# Side-chain replacements in an antibody Fv against a FeoA-like protein

The target was a bacterial ferrous iron transporter FeoA-like domain-containing protein.

Target sequence: MMRSIPLAMAEVGEKISIQFVAGGRGLQQRLVSMGLNVGSEIEVIGKGAFGPVLITTGDTRLAIGAGMAEKIMVSPLNP

Starting Fv, numbered sequentially along each chain: VH: EVTLKESGPALVKPTQTLTLTCTFSGFSLSASDVGVGWIRQPPGKALEWLANIWGDDIKVYNPSLKNRLTISKDTSKNQVVLTMTNMDPVDTATYYCARLDDGSYAVWGQGTMVTVSS VL: DIQMTQSPSSLSASVGDRVTITCLASEDISKYLAWYQQKPGKAPKLLIYAASSLQSGVPSRFSGSGSGTDYTLTISSLQPEDFATYYCQQQFDAAYTFGGGTKVEIK

Folding the sequences together gives this model.
């Protein structure tokens, strides 16, 4: 059984999908406004210990704030 | 030794477009873990964040200004460029560029004063 | 936007005093907060990141604390060179926000 982890814990190069948002409705709306939703397939392309998580959807590259990344739950795309 | 230096016009007329260049040394903006940001400060007032760019060309803008701002980089010249359209006297400020490490600005340029006046 | 409210806007203190500056965030920022010092005519200098982690080269009389929405910068024994304006900055969101600043004047 595959378990989800926070996006903040995903490693650079990891290909993942968004499973759910562990925040309120406002956080879900912010995700949608960035063009992301549950089921979106993304890859982590950069991060620091306390800075934003940098991701790509293939078409778009985004910076996800460190706090927001703790609340976006993801799972490996290729287990 | 990491350094950054801002350059551009000291005086801009209202409605004109401001172009500022940040020239840096001691690091490369080719990796995804380091960024450069722009921050401004009107005389006697608080700091205001404008925009960030990372080595993978990811960009984030201040939402209240995003329709006026464009940030870009030239990694071969170690430069980041900020363009701000439709300048107004309220945009008079000192403009800083700074190296972004892990969500905070550890190294700053000296700043450049830009006055917007007829 | 996450709004950052600093208090007080200014204060006067004597050399040797313990000085406390507060920063309130409009939402829980989970300790994603930095503090900067700015002297007149100079660029800001990073003091503290991650709410409580001291930047390299910063004197140990500076400390940061807090959680949730409430954060504090403390100068344990104020020195003449600490005469400056202090800014907080949230690191929670990728669209950064600074506080309004606190000016510290030495009596």
């Amino acid at each position: 059984m595959m378990r989800s982890i926070p996006l903040a814990m995903a490693e650079v190069g990891e290909k993942i999908s968004i499973q759910f948002v562990a925040g309120g409705r406002g956080l879900q709306q912010r995700l949608v406004s960035m063009g992301l939703n549950v089921g979106s397939e993304i890859e982590v392309i950069g991060k620091g210990a306390f800075g934003p998580v940098l991701i790509t959807t293939g078409d778009t590259r985004l910076a996800i704030g460190a706090g927001m990344a703790e609340k976006i739950m993801v799972s490996p795309l290729n287990p | 030794e990491v350094t950054l230096k801002e350059s551009g016009p000291a005086l801009v007329k209202p409605t004109q477009t401001l172009t500022l260049t940040c020239t840096f040394s001691g690091f490369s903006l080719s990796a995804s873990d380091v960024g450069v940001g722009w921050i401004r400060q009107p005389p006697g007032k608080a700091l205001e964040w404008l925009a960030n760019i990372w080595g993978d060309d990811i960009k984030v803008y201040n939402p209240s200004l995003k329709n006026r701002l464009t940030i870009s980089k030239d990694t071969s010249k170690n430069q980041v460029v900020l363009t701000m359209t439709n300048m107004d006297p309220v945009d008079t400020a000192t403009y800083y560029c700074a190296r972004l490490d892990d969500g905070s600005y550890a190294v700053w340029g000296q700043g450049t004063m830009v006055t917007v006046s007829s | 936007d996450i709004q950052m409210t600093q208090s007080p806007s200014s204060l006067s203190a004597s050399v040797g005093d313990r000085v406390t500056i507060t920063c309130l965030a409009s939402e829980d920022i989970s300790k994603y907060l930095a503090w900067y010092q700015q002297k007149p005519g100079k660029a800001p200098k990073l003091l503290i990141y991650a709410a409580s982690s001291l930047q390299s080269g910063v004197p140990s009389r500076f400390s940061g604390s807090g959680s949730g929405t409430d954060y504090t910068l403390t100068i344990s024994s104020l020195q003449p060179e600490d005469f400056a304006t202090y800014y907080c900055q949230q690191q929670f969101d990728a669209a950064y926000t600074f506080g309004g600043g606190t000016k510290v004047e030495i009596k």

All structures and changes in binding were predicted by computer rather than measured in the lab.

## VL Q91->E

In the starting Fv, which served as the first working design, VL Q91 in CDR-L3 only grazed target A66. Its replacement by glutamate was strongly disfavored by the calculation and was dropped. The variant could not be placed reliably on the target, so its contacts offered no explanation. Possibly a negative charge was poorly tolerated where a neutral amide had sat.

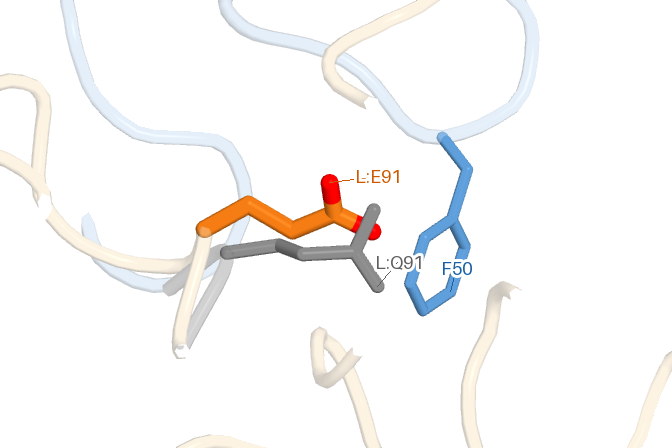
VL Q91->E laid onto the earlier design's pose near target F50, with the old side chain gray, the new one orange and the target blue. Each close-up shows one of several predicted models, with close polar atoms joined by dashes; only those that persist from model to model count as bonds in the text.

## VH D56->A

VH D56 in CDR-H2 made a hydrogen bond to target R61 through its backbone. Alanine gave a predicted gain and entered the working design. The backbone bond survived, and VH D102 now also packed against target G51. The carboxylate was apparently unnecessary, and removing it may have spared the cost of drawing water away from a charged group.

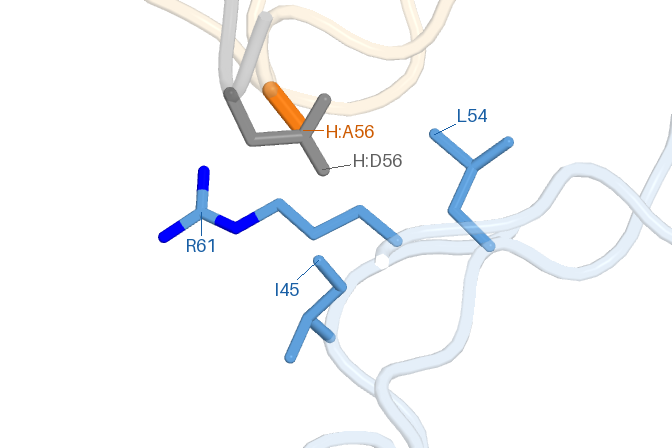
VH D56->A with target I45, L54 and R61.

## VL A94->D

The methyl group of VL A94 in CDR-L3 rested on target A63, a strand residue. With aspartate there, the variant was expected to be a weaker binder, so alanine stayed. The aspartate only brushed target M34, A63 and G65, and new contacts elsewhere, with target G48 and K71, did not compensate. This largely nonpolar spot probably suited a small, uncharged group better.

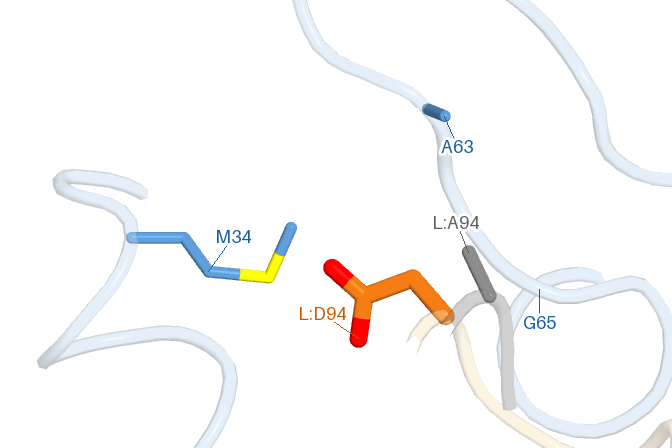
VL A94->D with target M34, A63 and G65.

## VH D33->Y

VH D33 in CDR-H1 lay against K47 in a target loop. The calculation favored tyrosine, which was carried forward alongside VH A56. The new residue packed against target G46, K47, G48, P52 and L54 and hydrogen-bonded to the backbone of G48 and P52. VH D102 also exchanged its packing on target G51 for a bond between their backbones. Glycine-rich loops leave their main chain accessible, which likely suited a flat ring tipped with a hydroxyl.

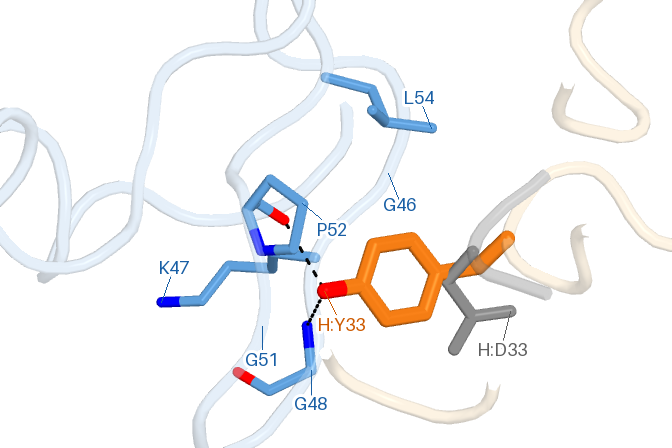
VH D33->Y with target G46, K47, G48, G51, P52 and L54.

## VL F92->Y

VL F92 in CDR-L3 sat against target G67 and made main-chain hydrogen bonds with A66 and G67. Tyrosine left predicted binding about the same and was not adopted. It kept those contacts and added a hydrogen bond to target K71. Such a bond may bring little when water can satisfy both partners equally well.

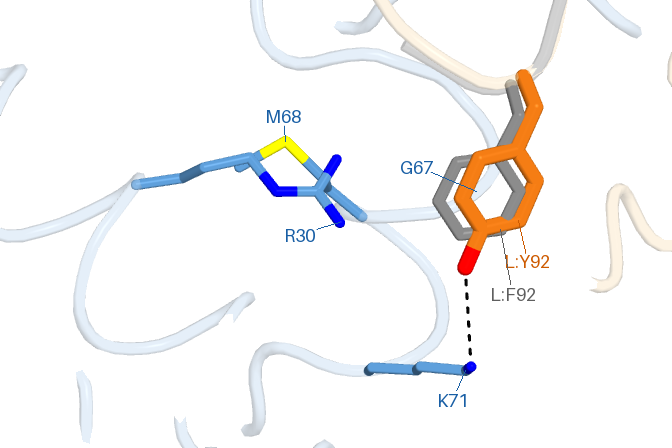
VL F92->Y with target R30, G67, M68 and K71.

## VL Y32->L

VL Y32 in CDR-L1 spanned target F50 and the helical residues A66, G67 and E70, with a hydrogen bond to E70. Leucine brought a predicted loss and was set aside. Only the contact with target F50 remained, suggesting that this position needed the reach and polar tip to engage the helix.

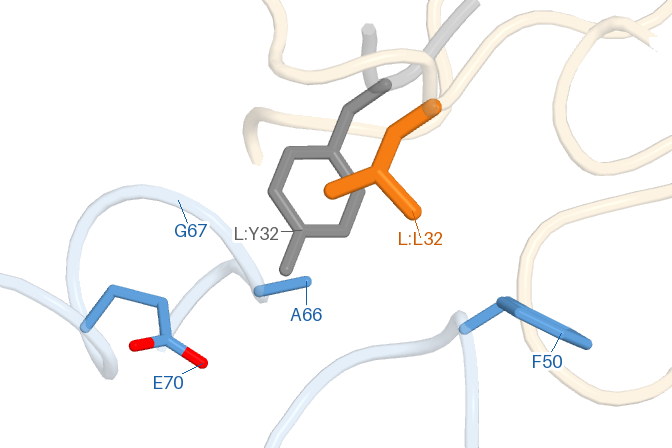
VL Y32->L with target F50, A66, G67 and E70.

## VH Y33->R

VH Y33 covered target G46, K47, G48, P52 and L54 and bonded to the loop's backbone. Arginine in its place was disfavored, and the working design kept tyrosine. Like the original aspartate, arginine packed only against target K47. VH D102 lost its main-chain bond with target G51 and VL Y32 left target F50, although CDR-L3 gained contacts with target M68 and R30. Since residues of either charge trailed tyrosine, the fit of the ring and hydroxyl probably mattered most.

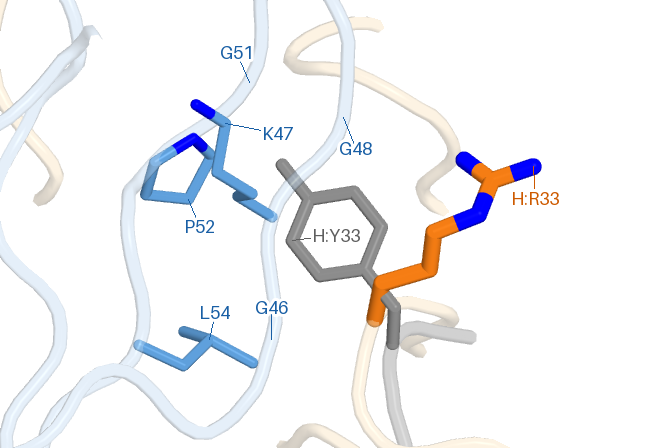
VH Y33->R with target G46, K47, G48, G51, P52 and L54.

## VH G103->P

VH G103 in CDR-H3 made only glancing contact with target G51 and P52. The proline variant was expected to bind more weakly and was not kept. Proline packed against target F50, and VL F92 gained contacts with target M68 and K71. However, VL Y32 lost its hold on target F50, and VH D102 its main-chain bond with target G51. Proline restricts the backbone and lacks an amide hydrogen, so it may have disturbed the fit between the two loops.

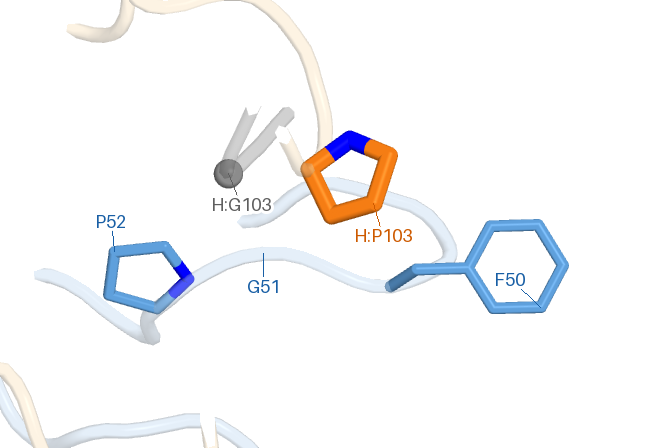
VH G103->P with target F50, G51 and P52.

## VL A50->Y

VL A50 in CDR-L2 touched the ring of target F50. Replacement by tyrosine produced a predicted gain, and it joined VH A56 and VH Y33 in the working design. Its partner was still target F50, while VL F92 regained contact with target M68 and VL D93 made a salt bridge with target R30. An aromatic ring plausibly covered the phenylalanine more fully than a methyl group could, though the CDR-L3 contacts may also have contributed.

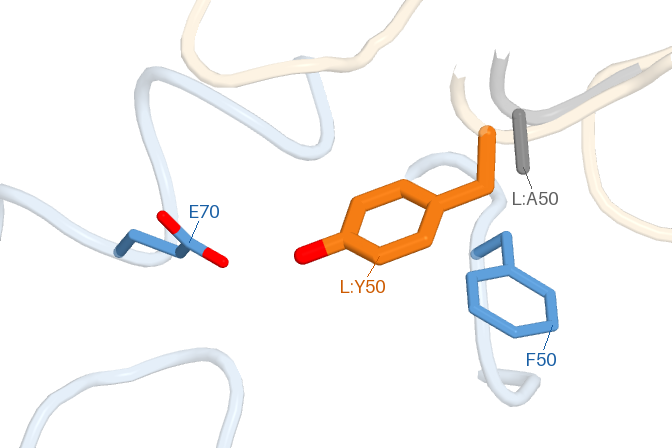
VL A50->Y with target F50 and E70.

## VL Y32->K

VL Y32 still lay against target F50, A66, G67 and E70, hydrogen-bonding to the last. The calculation showed no real preference between it and lysine, so tyrosine remained. Lysine gave up target F50 but kept the helix contacts and formed a salt bridge with E70. Leucine, in an earlier working design, had kept F50 and lost the helix, so reaching the helix seemed to be this position's more important job.

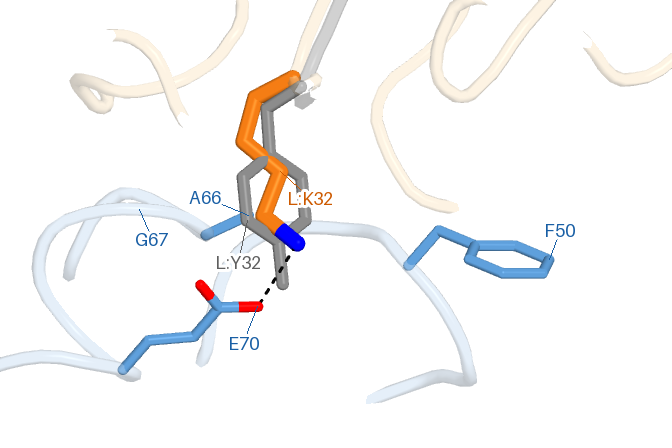
VL Y32->K with target F50, A66, G67 and E70.

## VH W54->I

VH W54 in CDR-H2 covered target P52, L54 and A63. Isoleucine was expected to bind about as well, and the working design was unchanged. The smaller residue reached only target L54. VH Y33 gained packing and a hydrogen bond at target G51, while VH S32 lost its bond to target I45. The tyrosine's added contacts may have offset the smaller hydrophobic surface.

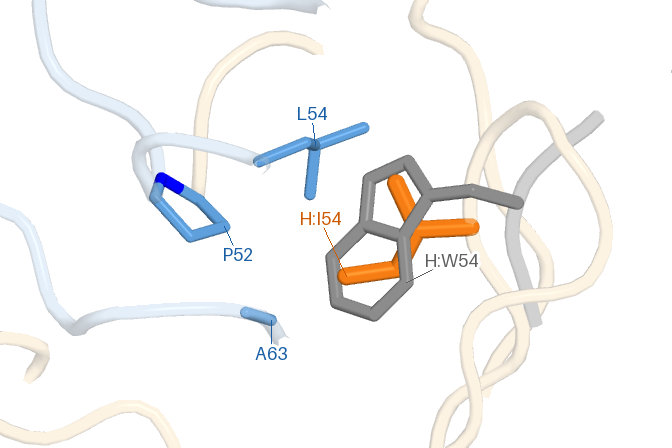
VH W54->I with target P52, L54 and A63.

## VH D102->T

VH D102 in CDR-H3 nestled against target G48, A49 and F50 and hydrogen-bonded to the backbone of A49, F50 and G51. Threonine led to a predicted loss and was discarded. It merely skimmed the loop, and VH Y33 lost its contact with target G46 and its bonds to G48 and P52. A carboxylate can accept hydrogen bonds from consecutive backbone amides, an arrangement that threonine's hydroxyl probably could not reproduce.

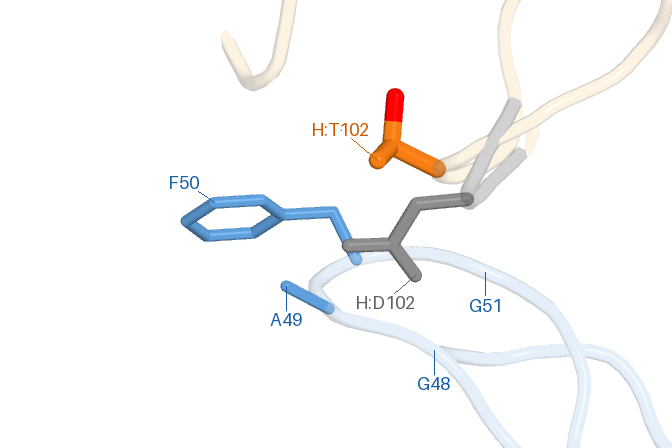
VH D102->T with target G48, A49, F50 and G51.

## VH S32->F

VH S32 in CDR-H1 formed a hydrogen bond to the backbone of target I45. Phenylalanine made little difference to the prediction and was not carried forward. Its ring leaned on target I45 and R61, apparently trading a polar contact for packing of similar worth.

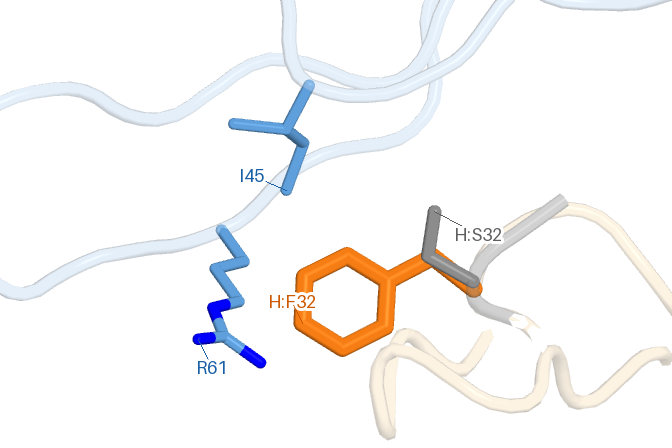
VH S32->F with target I45 and R61.

## VL Y49->V

VL Y49, a framework residue beside CDR-L2, flanked target F50. Valine was neither favored nor disfavored by the calculation, so tyrosine stayed. Valine still reached target F50, although the bond between VH S32 and target I45 disappeared. A smaller nonpolar group seemed sufficient, perhaps because VL Y50 also covered that ring.

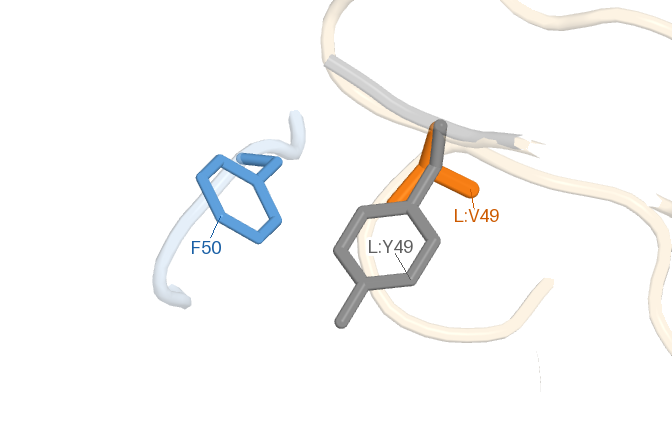
VL Y49->V with target F50.

## VL F92->H

In this working design, VL F92 touched target L27, G67 and M68 and shared main-chain bonds with A66 and G67. Predicted binding held level with histidine, which was not adopted. It lost target L27 but added a main-chain bond with M68 and a hydrogen bond to K71. VL D28 and VL S30 also engaged target K71, while VH S32 released target I45. As with tyrosine here, extra polar contacts to that lysine appeared to be worth little.

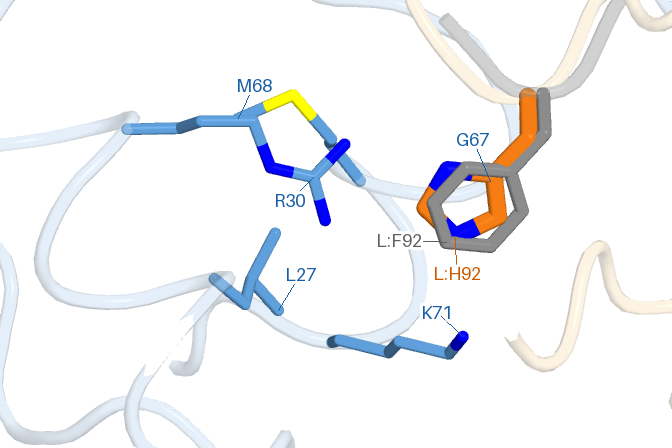
VL F92->H with target L27, R30, G67, M68 and K71.

## VL Y96->A

VL Y96 in CDR-L3 had only a faint contact with target P52. Cutting it back to alanine caused a large predicted loss, and tyrosine was retained. Alanine made no consistent contact with the target, VH D102 lost its main-chain bond with target G51, and VL F92 slipped off target M68. The direct contacts hardly explained so large an effect. This part of CDR-L3 commonly packs against VH, so the ring may have supported the binding loops.

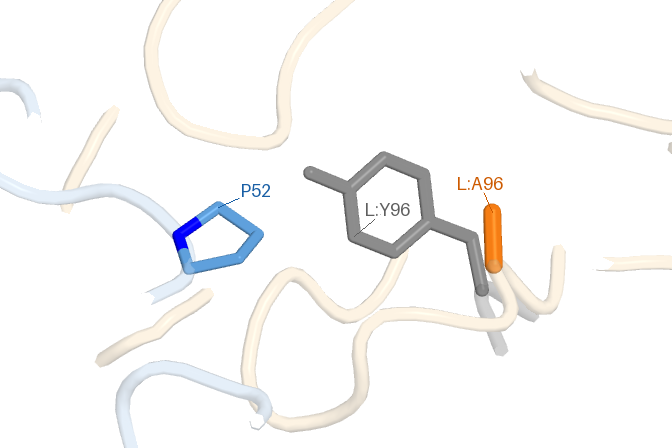
VL Y96->A with target P52.

## VL D93->V

VL D93 in CDR-L3 formed a salt bridge with R30 on a target helix. Valine gave no clear predicted gain or loss, leaving the working design as it was. It packed against target R30, while the bonds from VH S32 to target I45 and from VL F92 to target A66 were lost. The salt bridge had come and gone among earlier variants and was probably a minor contributor.

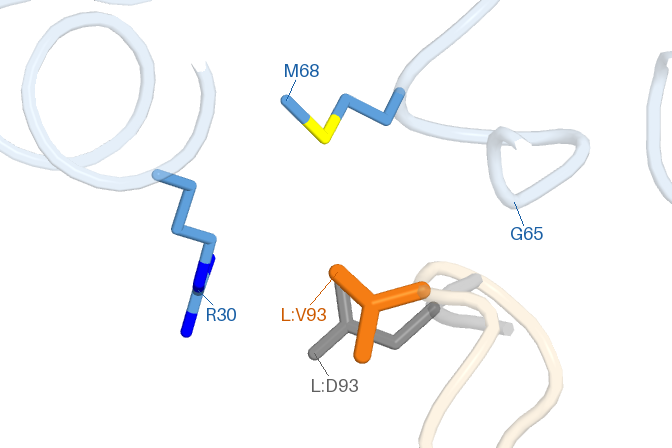
VL D93->V with target R30, G65 and M68.

## The final design and the target's preferences

The best design combined VH D56->A, VH D33->Y and VL A50->Y. It was expected to be a much stronger binder than the starting Fv, and its interface was predicted with confidence.

Final sequence: VH: EVTLKESGPALVKPTQTLTLTCTFSGFSLSASYVGVGWIRQPPGKALEWLANIWGADIKVYNPSLKNRLTISKDTSKNQVVLTMTNMDPVDTATYYCARLDDGSYAVWGQGTMVTVSS VL: DIQMTQSPSSLSASVGDRVTITCLASEDISKYLAWYQQKPGKAPKLLIYYASSLQSGVPSRFSGSGSGTDYTLTISSLQPEDFATYYCQQQFDAAYTFGGGTKVEIK

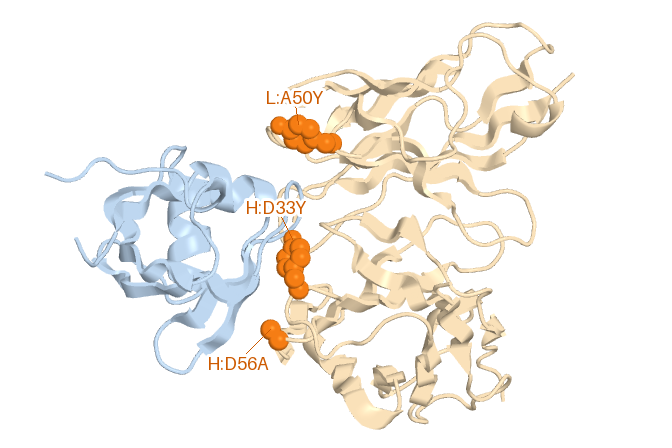
The final complex, with the target pale blue, the Fv pale orange and the side chains that differ from the start as orange spheres.

The predictions favored a close fit to the target loop from K47 to P52. That meant tyrosine at VH 33 to lie along it, aspartate at VH 102 to bond to its backbone, and tyrosine at VL 50 against target F50. They also favored a long, polar-tipped side chain at VL 32, either tyrosine or lysine, to reach the target helix at E70. Alanine was preferred to aspartate at VH 56 and VL 94, near the target strand from R61 to A63.

The calculation tolerated smaller hydrophobic residues at VH 54 and VL 49, other rings at VL 92, and nonpolar replacements at VH 32 and VL 93, each tried singly. It disfavored charged residues at VH 33, threonine at VH 102, proline at VH 103 and leucine at VL 32. The largest predicted losses came from VL Q91->E and VL Y96->A, so that glutamine and tyrosine were best preserved even though they scarcely met the target.